# Designing a minibinder against the endoribonuclease YoeB

The target, YoeB from Lactobacillales: MSQWIIIPHKLVKRDDIPKLEQASLKEDFNEIVAILKENPYSRVRRMEKLNPKNREIYSMRINVQHRVVYTIDKKQKLVKIWSAWSHYEQRVPKK

The starting binder, 89 residues long: EEYDYIDSFLEFFENNSGKNFFDEIKEWLKENGFDDFVKLVEELEKKSDEERIDALNSIMSYLRENIEDDDELIFLMFIVIEIKDEFEQ

Predicted starting complex, target first:
Amino acid sequence: MSQWIIIPHKLVKRDDIPKLEQASLKEDFNEIVAILKENPYSRVRRMEKLNPKNREIYSMRINVQHRVVYTIDKKQKLVKIWSAWSHYEQRVPKK
Amino acid sequence: EEYDYIDSFLEFFENNSGKNFFDEIKEWLKENGFDDFVKLVEELEKKSDEERIDALNSIMSYLRENIEDDDELIFLMFIVIEIKDEFEQ
Repeated sequence: MSQWIIIPHKLVKRDDIPKLEQASLKEDFNEIVAILKENPYSRVRRMEKLNPKNREIYSMRINVQHRVVYTIDKKQKLVKIWSAWSHYEQRVPKK
Repeated sequence: EEYDYIDSFLEFFENNSGKNFFDEIKEWLKENGFDDFVKLVEELEKKSDEERIDALNSIMSYLRENIEDDDELIFLMFIVIEIKDEFEQ
């Protein structure tokens, strides 16, 4: 069964996930990762394409305050999670 | 767990702050049995900025085709992506 590879930004591993655990949101994060592994184009969890749209940056809501921000590499069947705790703009690609 | 290599690398990297990014990556790879990947990192260091994006994409394709262990594949993809981020500052 072929799944997408989900790669976290180093600060997602170092900073965001511990904060999600402290806030009791890790299960919601894990659910989003499972969704991304199966189909990163799923239109669930208020999925949206972030502005400006040409950057091809997507989000899914963890809750009303936090979201998983990610990009998709279709050729490599890979998703990079750039942020899971707020303030994603300084992490994401600038193209 | 699937991110165990990533966790180990980040802990190592934190303990070796102040060193050259590529030297730290190569050191960790040698110590943890990824010697073949060290050569790919060395070749990448020699590429011009223009050539590096194509080289990174080629390395990712190679990893996809040749690394069978999912945890290793995840980790090596993480490393390639971190290298890409370092170039793009």

The site on YoeB is a hydrophobic patch (Ile5, Ile7, Pro8 and Leu78) bordered by Gln76 and by positive residues, including Lys10, Lys13 and Lys80. The binder's fifth helix covers the patch with Leu73, Ile74, Met77, Phe78 and Ile81. Its N-terminal loop and first helix lie against target Pro8, Lys10 and Lys13, and its fourth helix meets target Gln76.

All structures and changes in binding described here are computational predictions, unconfirmed by measurement. Each step makes substitutions in the reference, the best binder so far, and is compared with it.

1. With p.Arg64Asp/p.Ile81Ala/p.Glu82Ile, computed binding goes down sharply. In the starting binder, Arg64 hydrogen-bonds to the backbone of target Gln76 and Lys77, Ile81 rests on the patch, and Glu82 forms a salt bridge with target Lys10. The variant cannot be placed reliably on YoeB. Disturbing three attachments at once may be too much, but their separate costs are unknown.

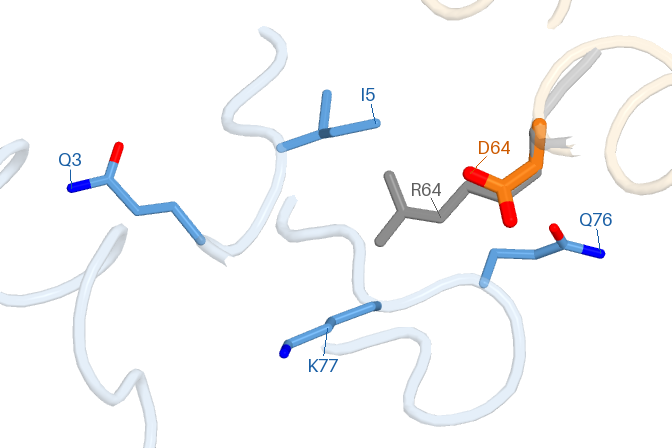
The p.Arg64Asp variant laid onto the reference pose near target Ile5, Gln76 and Lys77, with the old side chain gray, the new one orange and target residues blue. Throughout, dashed lines are the polar contacts of just the one model drawn; the discussion ignores those that don't recur across predictions.

2. The variant p.Asp7Ser/p.Ile81Val/p.Glu82Val underperforms in silico. The binder's Ser7 and Val82 cannot keep the salt bridges to target Lys13 and Lys10, and its shorter Val81 no longer reaches target Leu78. Binder Asp4 picks up Lys13 instead, but binder Glu2 and Tyr3 lose contacts. Removing two acids from a positive site is a plausible cause.

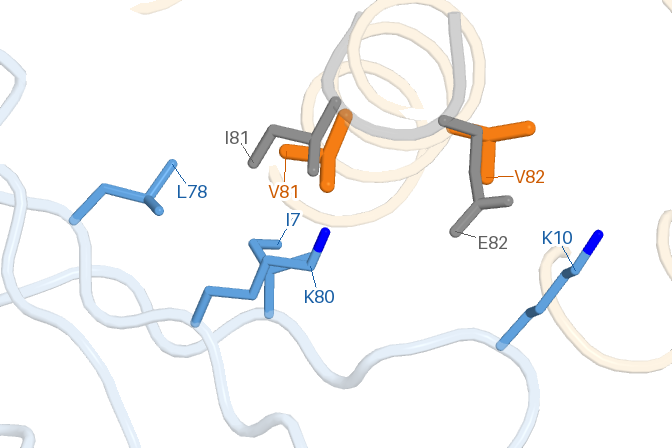
The substitutions p.Ile81Val/p.Glu82Val beside target Ile7, Lys10, Leu78 and Lys80.

3. The modelled interface deteriorates badly with p.Tyr3Met/p.Met60Tyr/p.Phe78Met, and no dependable pose emerges. Binder Tyr3 normally hydrogen-bonds to the backbone of target Ile6, while binder Phe78 lies on target Ile7 and Lys10. Methionine offers neither a hydroxyl nor a flat ring, and the new Tyr60 might crowd target Gln76. Any of these could contribute.

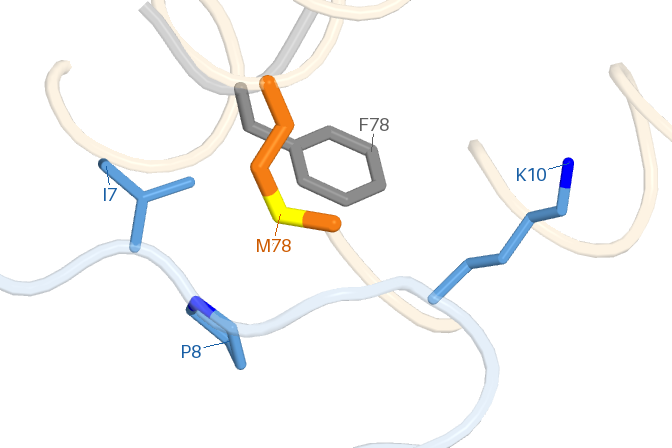
A close view of p.Phe78Met with target Ile7, Pro8 and Lys10.

4. Next, p.Ile74Lys/p.Met77Tyr underperforms by a wide margin in silico. Both original residues touch target Ile7, and binder Met77 also reaches target Ile5 and Leu78. The variant's placement is uncertain, but a charge and a rigid, polar-tipped ring probably suit this oily surface poorly, since burying polar groups strips them of water.

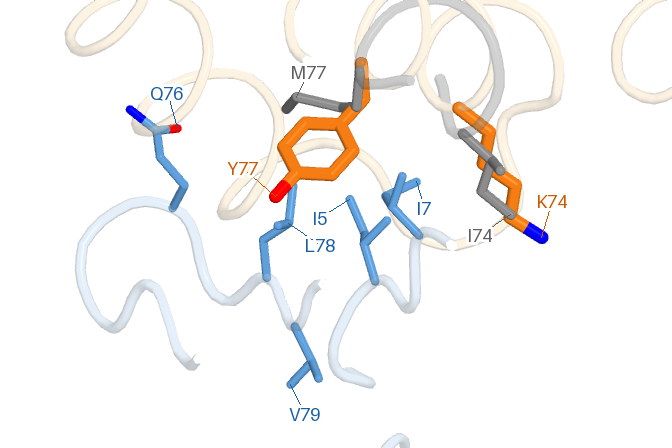
The p.Ile74Lys/p.Met77Tyr variant overlaid on the reference pose, near target Ile5, Ile7 and Leu78.

5. Computed binding goes down steeply for p.Asp7Asn/p.Arg64Thr/p.Leu73Lys. The binder gives up the charge that pairs with target Lys13, the long side chain that reaches the target backbone, and a leucine that rests on target Ile5. Without a trustworthy model of the complex, the new contacts cannot be read.

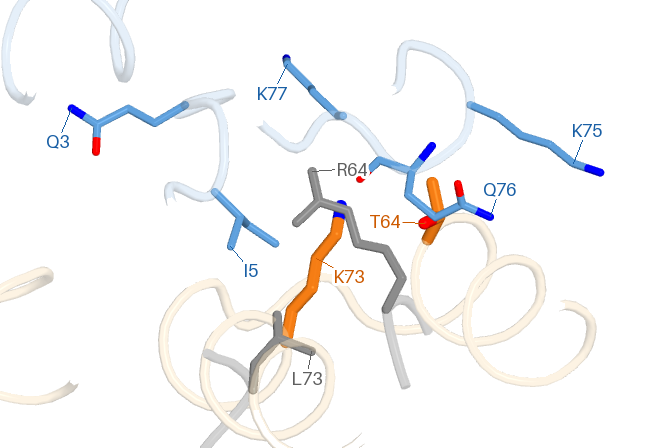
The substitutions p.Arg64Thr/p.Leu73Lys with target Ile5, Gln76 and Lys77.

6. The combination p.Leu10Arg/p.Arg64Gln/p.Asp85Ser also underperforms heavily in silico, with no settled pose. Arginine replaces a leucine that lies against target Lys10, possibly bringing like charges together. Serine removes the acid paired with target Lys80, and glutamine alters the side chain that bonds to the backbone of target Gln76 and Lys77.

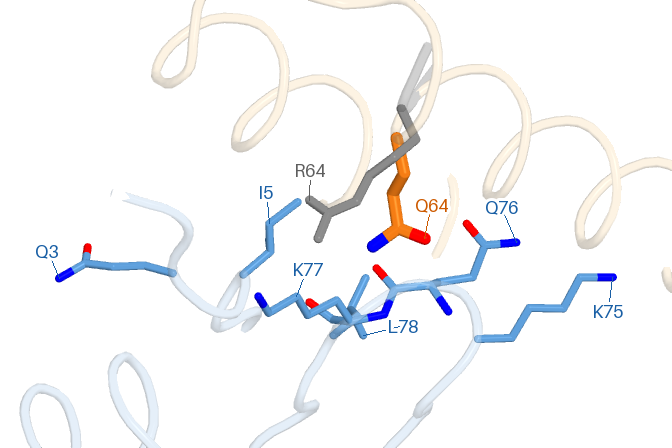
The p.Arg64Gln variant superimposed on the reference pose, beside target Ile5, Gln76 and Lys77.

7. With p.Tyr3Leu/p.Ser61Tyr, the modelled interface deteriorates. Binder Leu3 keeps none of the tyrosine's contacts with target Ile6, Pro8 and Lys13, and its neighbor Glu2 loses a salt bridge to target Lys37. Binder Tyr61 leans on target Gln76 where serine makes a hydrogen bond. New contacts from the first helix to target Lys13 apparently do not compensate.

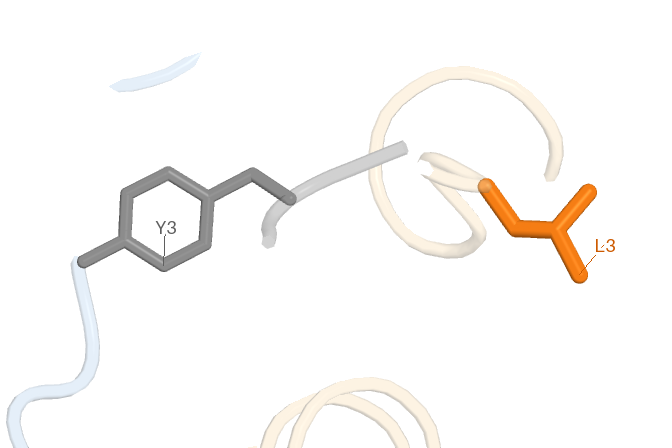
The substitution p.Tyr3Leu, with the old binder laid onto the new pose and no target residue near enough to draw.

8. For p.Glu2Ala/p.Ser61Asn/p.Asp85His, computed binding goes down a long way. The original residues form salt bridges with target Lys37 and Lys80 and a hydrogen bond with target Gln76. The variant has no reliable binding mode, perhaps because losing two acids weakens its attraction to a lysine-rich surface.

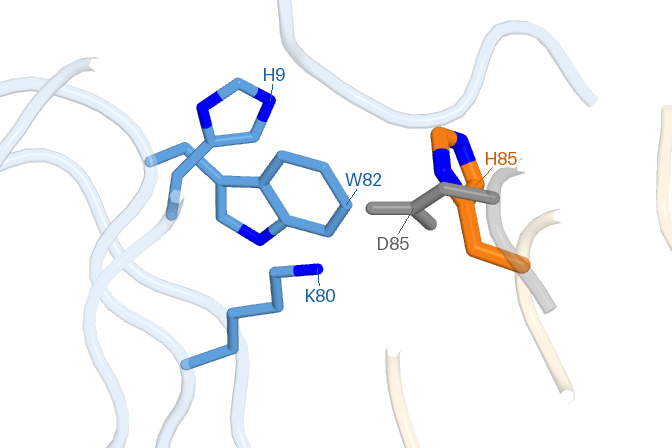
The substitution p.Asp85His beside target His9, Lys80 and Trp82.

9. The pair p.Ile53Glu/p.Met60Trp underperforms in silico. Binder position 53 has no lasting target contact before or after. Trp60 still lies against target Gln76, but binder Asn57 and Ser61 lose their hydrogen bonds to that glutamine, and binder Met77 leaves target Ile7. The bulky ring may be pushing its neighbors out of position.

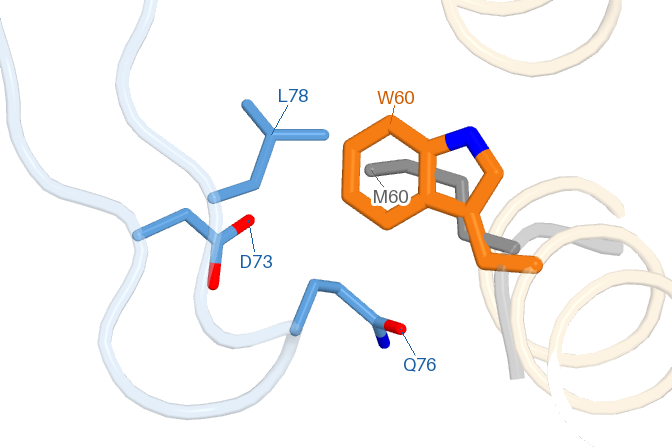
A close view of p.Met60Trp with target Asp73, Gln76 and Leu78.

10. The modelled interface deteriorates severely with p.Met60Phe/p.Leu73Val/p.Ile74Val. Binder Phe60 touches target Gln76, and the same three contacts vanish as with tryptophan, again suggesting that a ring fits less well than flexible methionine. Binder Val74 keeps target Ile7, but Val73 only grazes target Ile5, so thinner coverage of the patch may add to the cost.

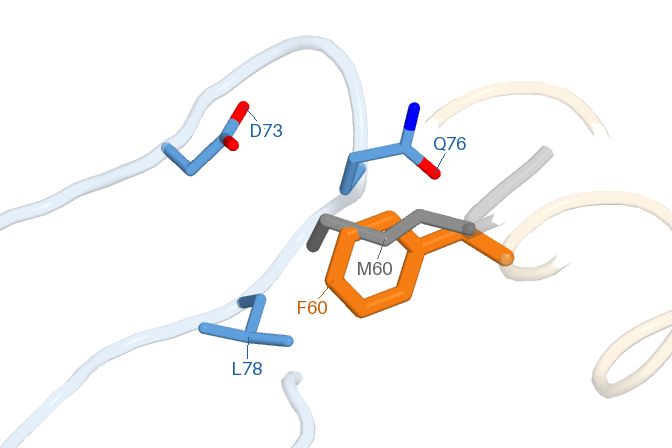
The substitution p.Met60Phe among target Asp73, Gln76 and Leu78.

11. Computed binding goes down with p.Tyr3Lys/p.Leu10Ile. Like leucine before it, lysine at binder position 3 finds no stable partner, and the bridge from binder Glu2 to target Lys37 disappears. Binder Ile10 touches target Lys13 instead of target Lys10. The repeated pattern suggests that tyrosine helps hold the binder's N-terminal loop against YoeB.

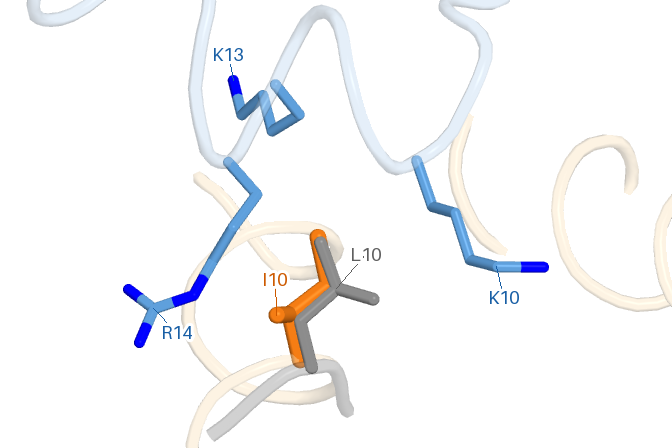
The substitution p.Leu10Ile near target Lys10, Lys13 and Arg14.

12. The variant p.Ser8Arg/p.Ser58Asp outperforms the starting binder in silico and becomes the reference, so both substitutions carry forward. Neither position makes a persistent contact with YoeB, before or after, and binder Ile6 loses its packing against target Pro8. The contacts do not explain this gain.

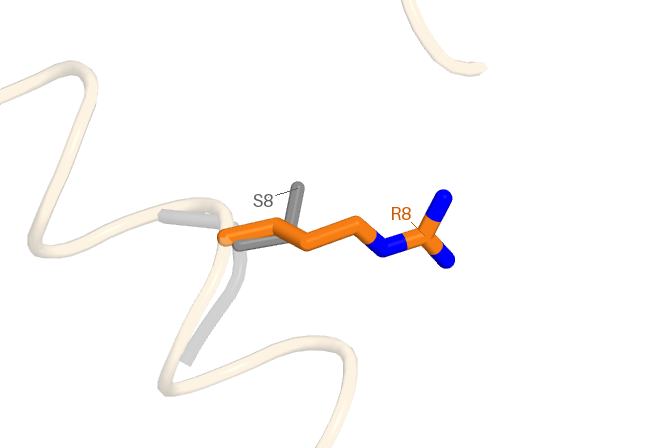
A close view of p.Ser8Arg, with no target residue close enough to show.

13. With p.Asn57Asp/p.Glu68Lys/p.Ile81Glu, computed binding goes up, and all three join the reference. Binder Asp57 keeps its backbone hydrogen bond to target Gln76, adds another bond to it, and forms a salt bridge with target Lys75, despite the like charge of target Asp73 nearby. Binder Glu81 trades packing on target Ile7 and Leu78 for a salt bridge with target Lys80, and binder Asp85 now touches target Trp82. Position 68 stays out of contact. The new charge pairs are a likely explanation, though no substitution is tested alone.

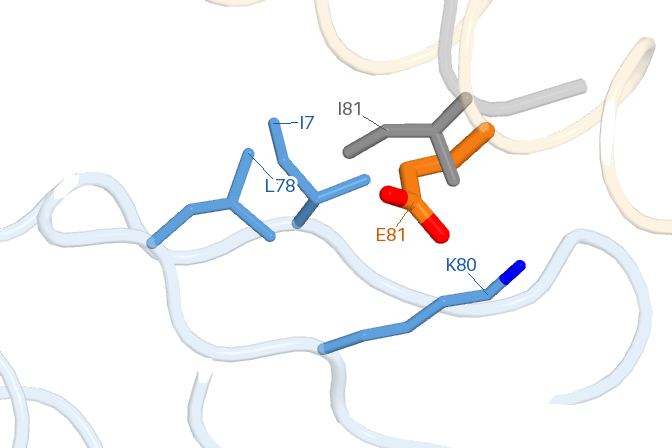
The substitution p.Ile81Glu beside target Ile7, Leu78 and Lys80.

14. Against this reference, p.Ile6Met/p.Phe78Tyr underperforms greatly in silico. Binder Met6 settles onto target Pro8 and Lys13, which isoleucine only brushes, and the ring at position 78 shifts from target Lys10 to target Ile7. These contacts hardly account for so large a drop, although an added hydroxyl beside the hydrophobic patch could be costly.

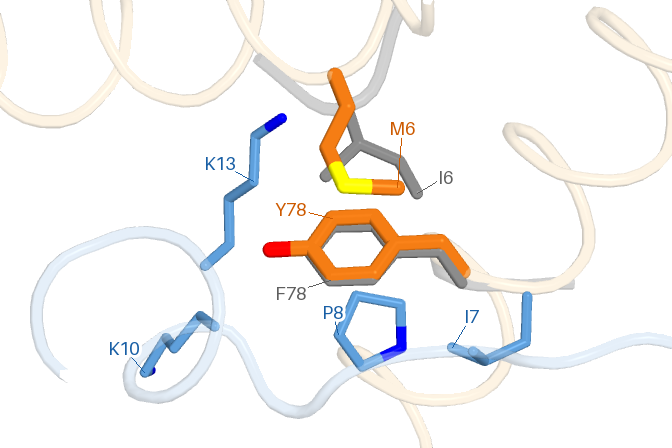
The substitutions p.Ile6Met/p.Phe78Tyr with target Ile7, Pro8, Lys10 and Lys13.

15. The modelled interface deteriorates sharply with p.Leu10Lys/p.Glu81Ser, leaving the binder's position unresolved. In the reference, binder Leu10 lies against target Lys10 and Lys13, where another lysine would probably be repelled. Serine at position 81 also gives up the charge that pairs with target Lys80.

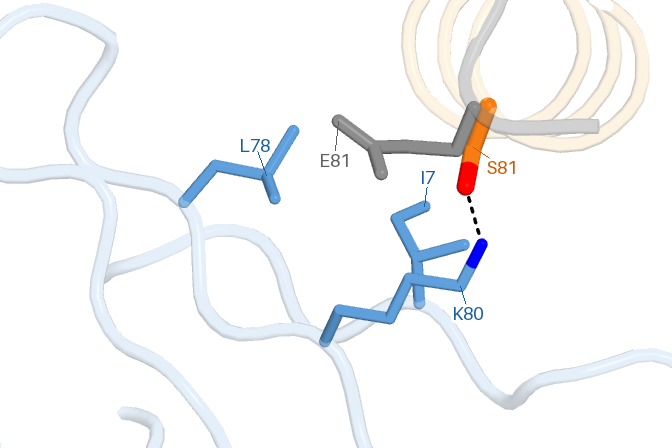
A close view of p.Glu81Ser with target Ile7, Leu78 and Lys80.

16. After p.Leu10Asn/p.Asp57Leu/p.Glu82Pro, computed binding goes down drastically, and no convincing complex forms in the model. The binder loses the acids paired with target Lys75 and Lys10, along with leucine's nonpolar surface at position 10. Proline, which cannot donate a backbone hydrogen bond, may also distort the fifth helix.

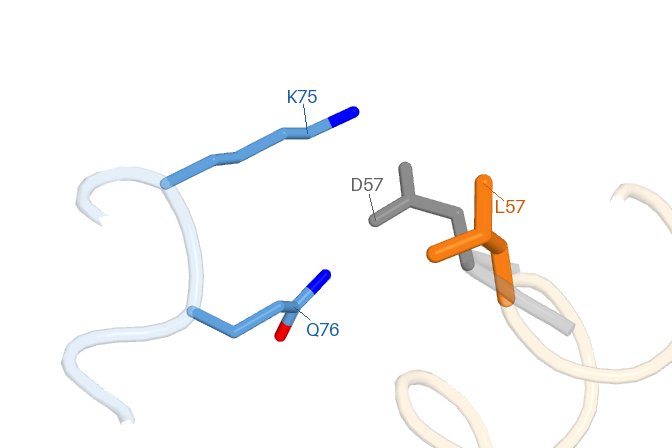
The p.Asp57Leu variant laid onto the reference pose, next to target Lys75 and Gln76.

17. The pair p.Glu14Gln/p.Asp70Tyr leaves computed binding about level, and the reference stands. Binder Gln14 loses glutamate's salt bridge with target Arg14. Binder Tyr70 skims target Gln3, Trp4 and Ile5, whereas aspartate rests on target Met1, and binder Arg64 rearranges its contacts. Some salt bridges thus seem dispensable, unless the two substitutions offset each other.

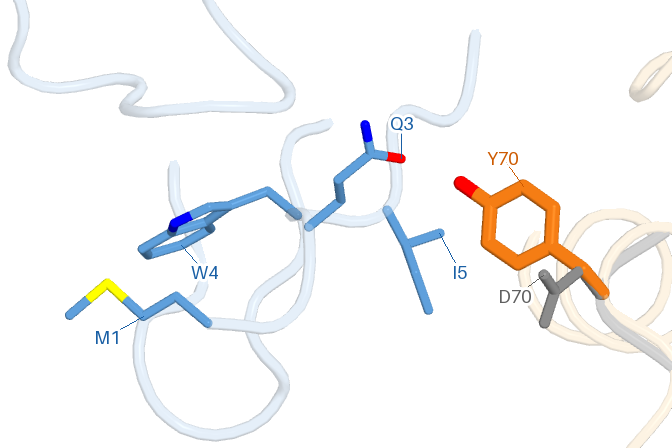
The substitution p.Asp70Tyr near target Met1, Gln3, Trp4 and Ile5.

18. In silico, p.Asp7Tyr/p.Arg64Asn roughly matches the reference and is not kept. Binder Tyr7 packs against target Lys13 in place of a salt bridge. Binder Asn64 loses arginine's contacts with target Gln3, Ile5 and Lys77, but keeps the bond to the backbone of target Gln76 and adds another to that residue. Arginine is therefore not essential here, which cautions against blaming steps 1, 5 and 6 on its loss alone.

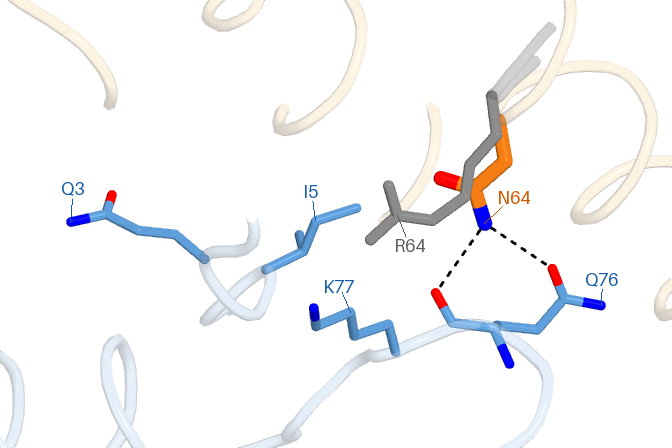
The substitution p.Arg64Asn with target Gln3, Ile5, Gln76 and Lys77.

19. With p.Tyr3Ala/p.Glu81Ile, the modelled interface deteriorates. Binder Ile81 regains target Ile7 and Leu78 but forfeits the salt bridge to target Lys80. Binder Ala3 makes no lasting contact, Glu2 again lets go of target Lys37, and binder Asp57 loses some of its contacts with target Lys75 and Gln76. Either substitution could be responsible.

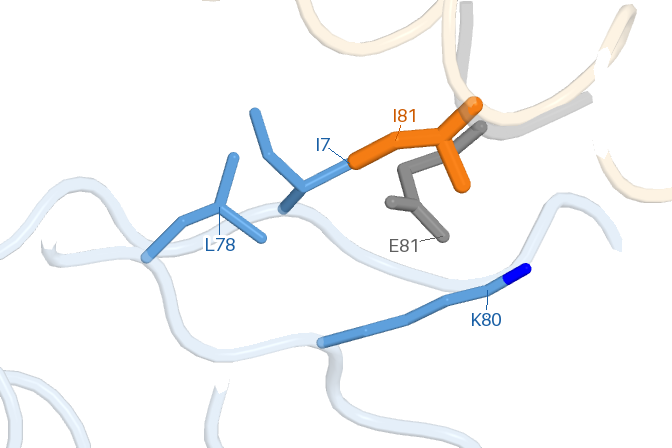
The substitution p.Glu81Ile beside target Ile7, Leu78 and Lys80.

The best design comes from step 13. It carries p.Ser8Arg/p.Asn57Asp/p.Ser58Asp/p.Glu68Lys/p.Ile81Glu and far outperforms the starting binder in silico, with a confidently predicted interface.

Its sequence: EEYDYIDRFLEFFENNSGKNFFDEIKEWLKENGFDDFVKLVEELEKKSDEERIDALDDIMSYLRENIKDDDELIFLMFIVEEIKDEFEQ

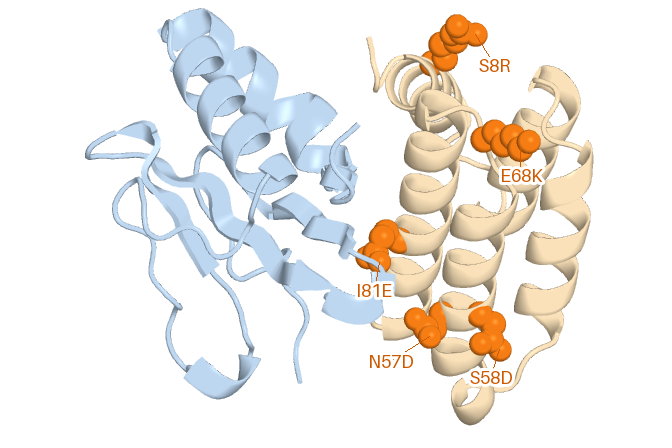
The whole final complex, with YoeB pale blue, the binder pale orange and side chains that differ from the start shown as orange spheres.

Against this face of YoeB, the predictions favor a hydrophobic center surrounded by acids. Binder Leu73 and Met77 cover target Ile5 and Leu78, while binder Leu10 and Phe78 give target Lys10 nonpolar surfaces to lie against. Around them, binder Asp57 pairs with target Lys75, Glu82 with target Lys10, and both Glu81 and Asp85 with target Lys80. The acids at binder positions 7 and 14 look more negotiable.

The models also favor tyrosine at binder position 3, where it combines ring packing with a hydrogen bond to the target backbone. Around target Gln76, they favor a flexible methionine at binder position 60 and hydrogen-bonding side chains at 61 (serine) and 64 (arginine, or possibly asparagine). They argue against rings at 60, lysine or arginine at 10, charged or polar groups at 73, 74, 77 and 78, and removing several acids together. Because every step changes more than one residue, each of these preferences is an inference from combinations.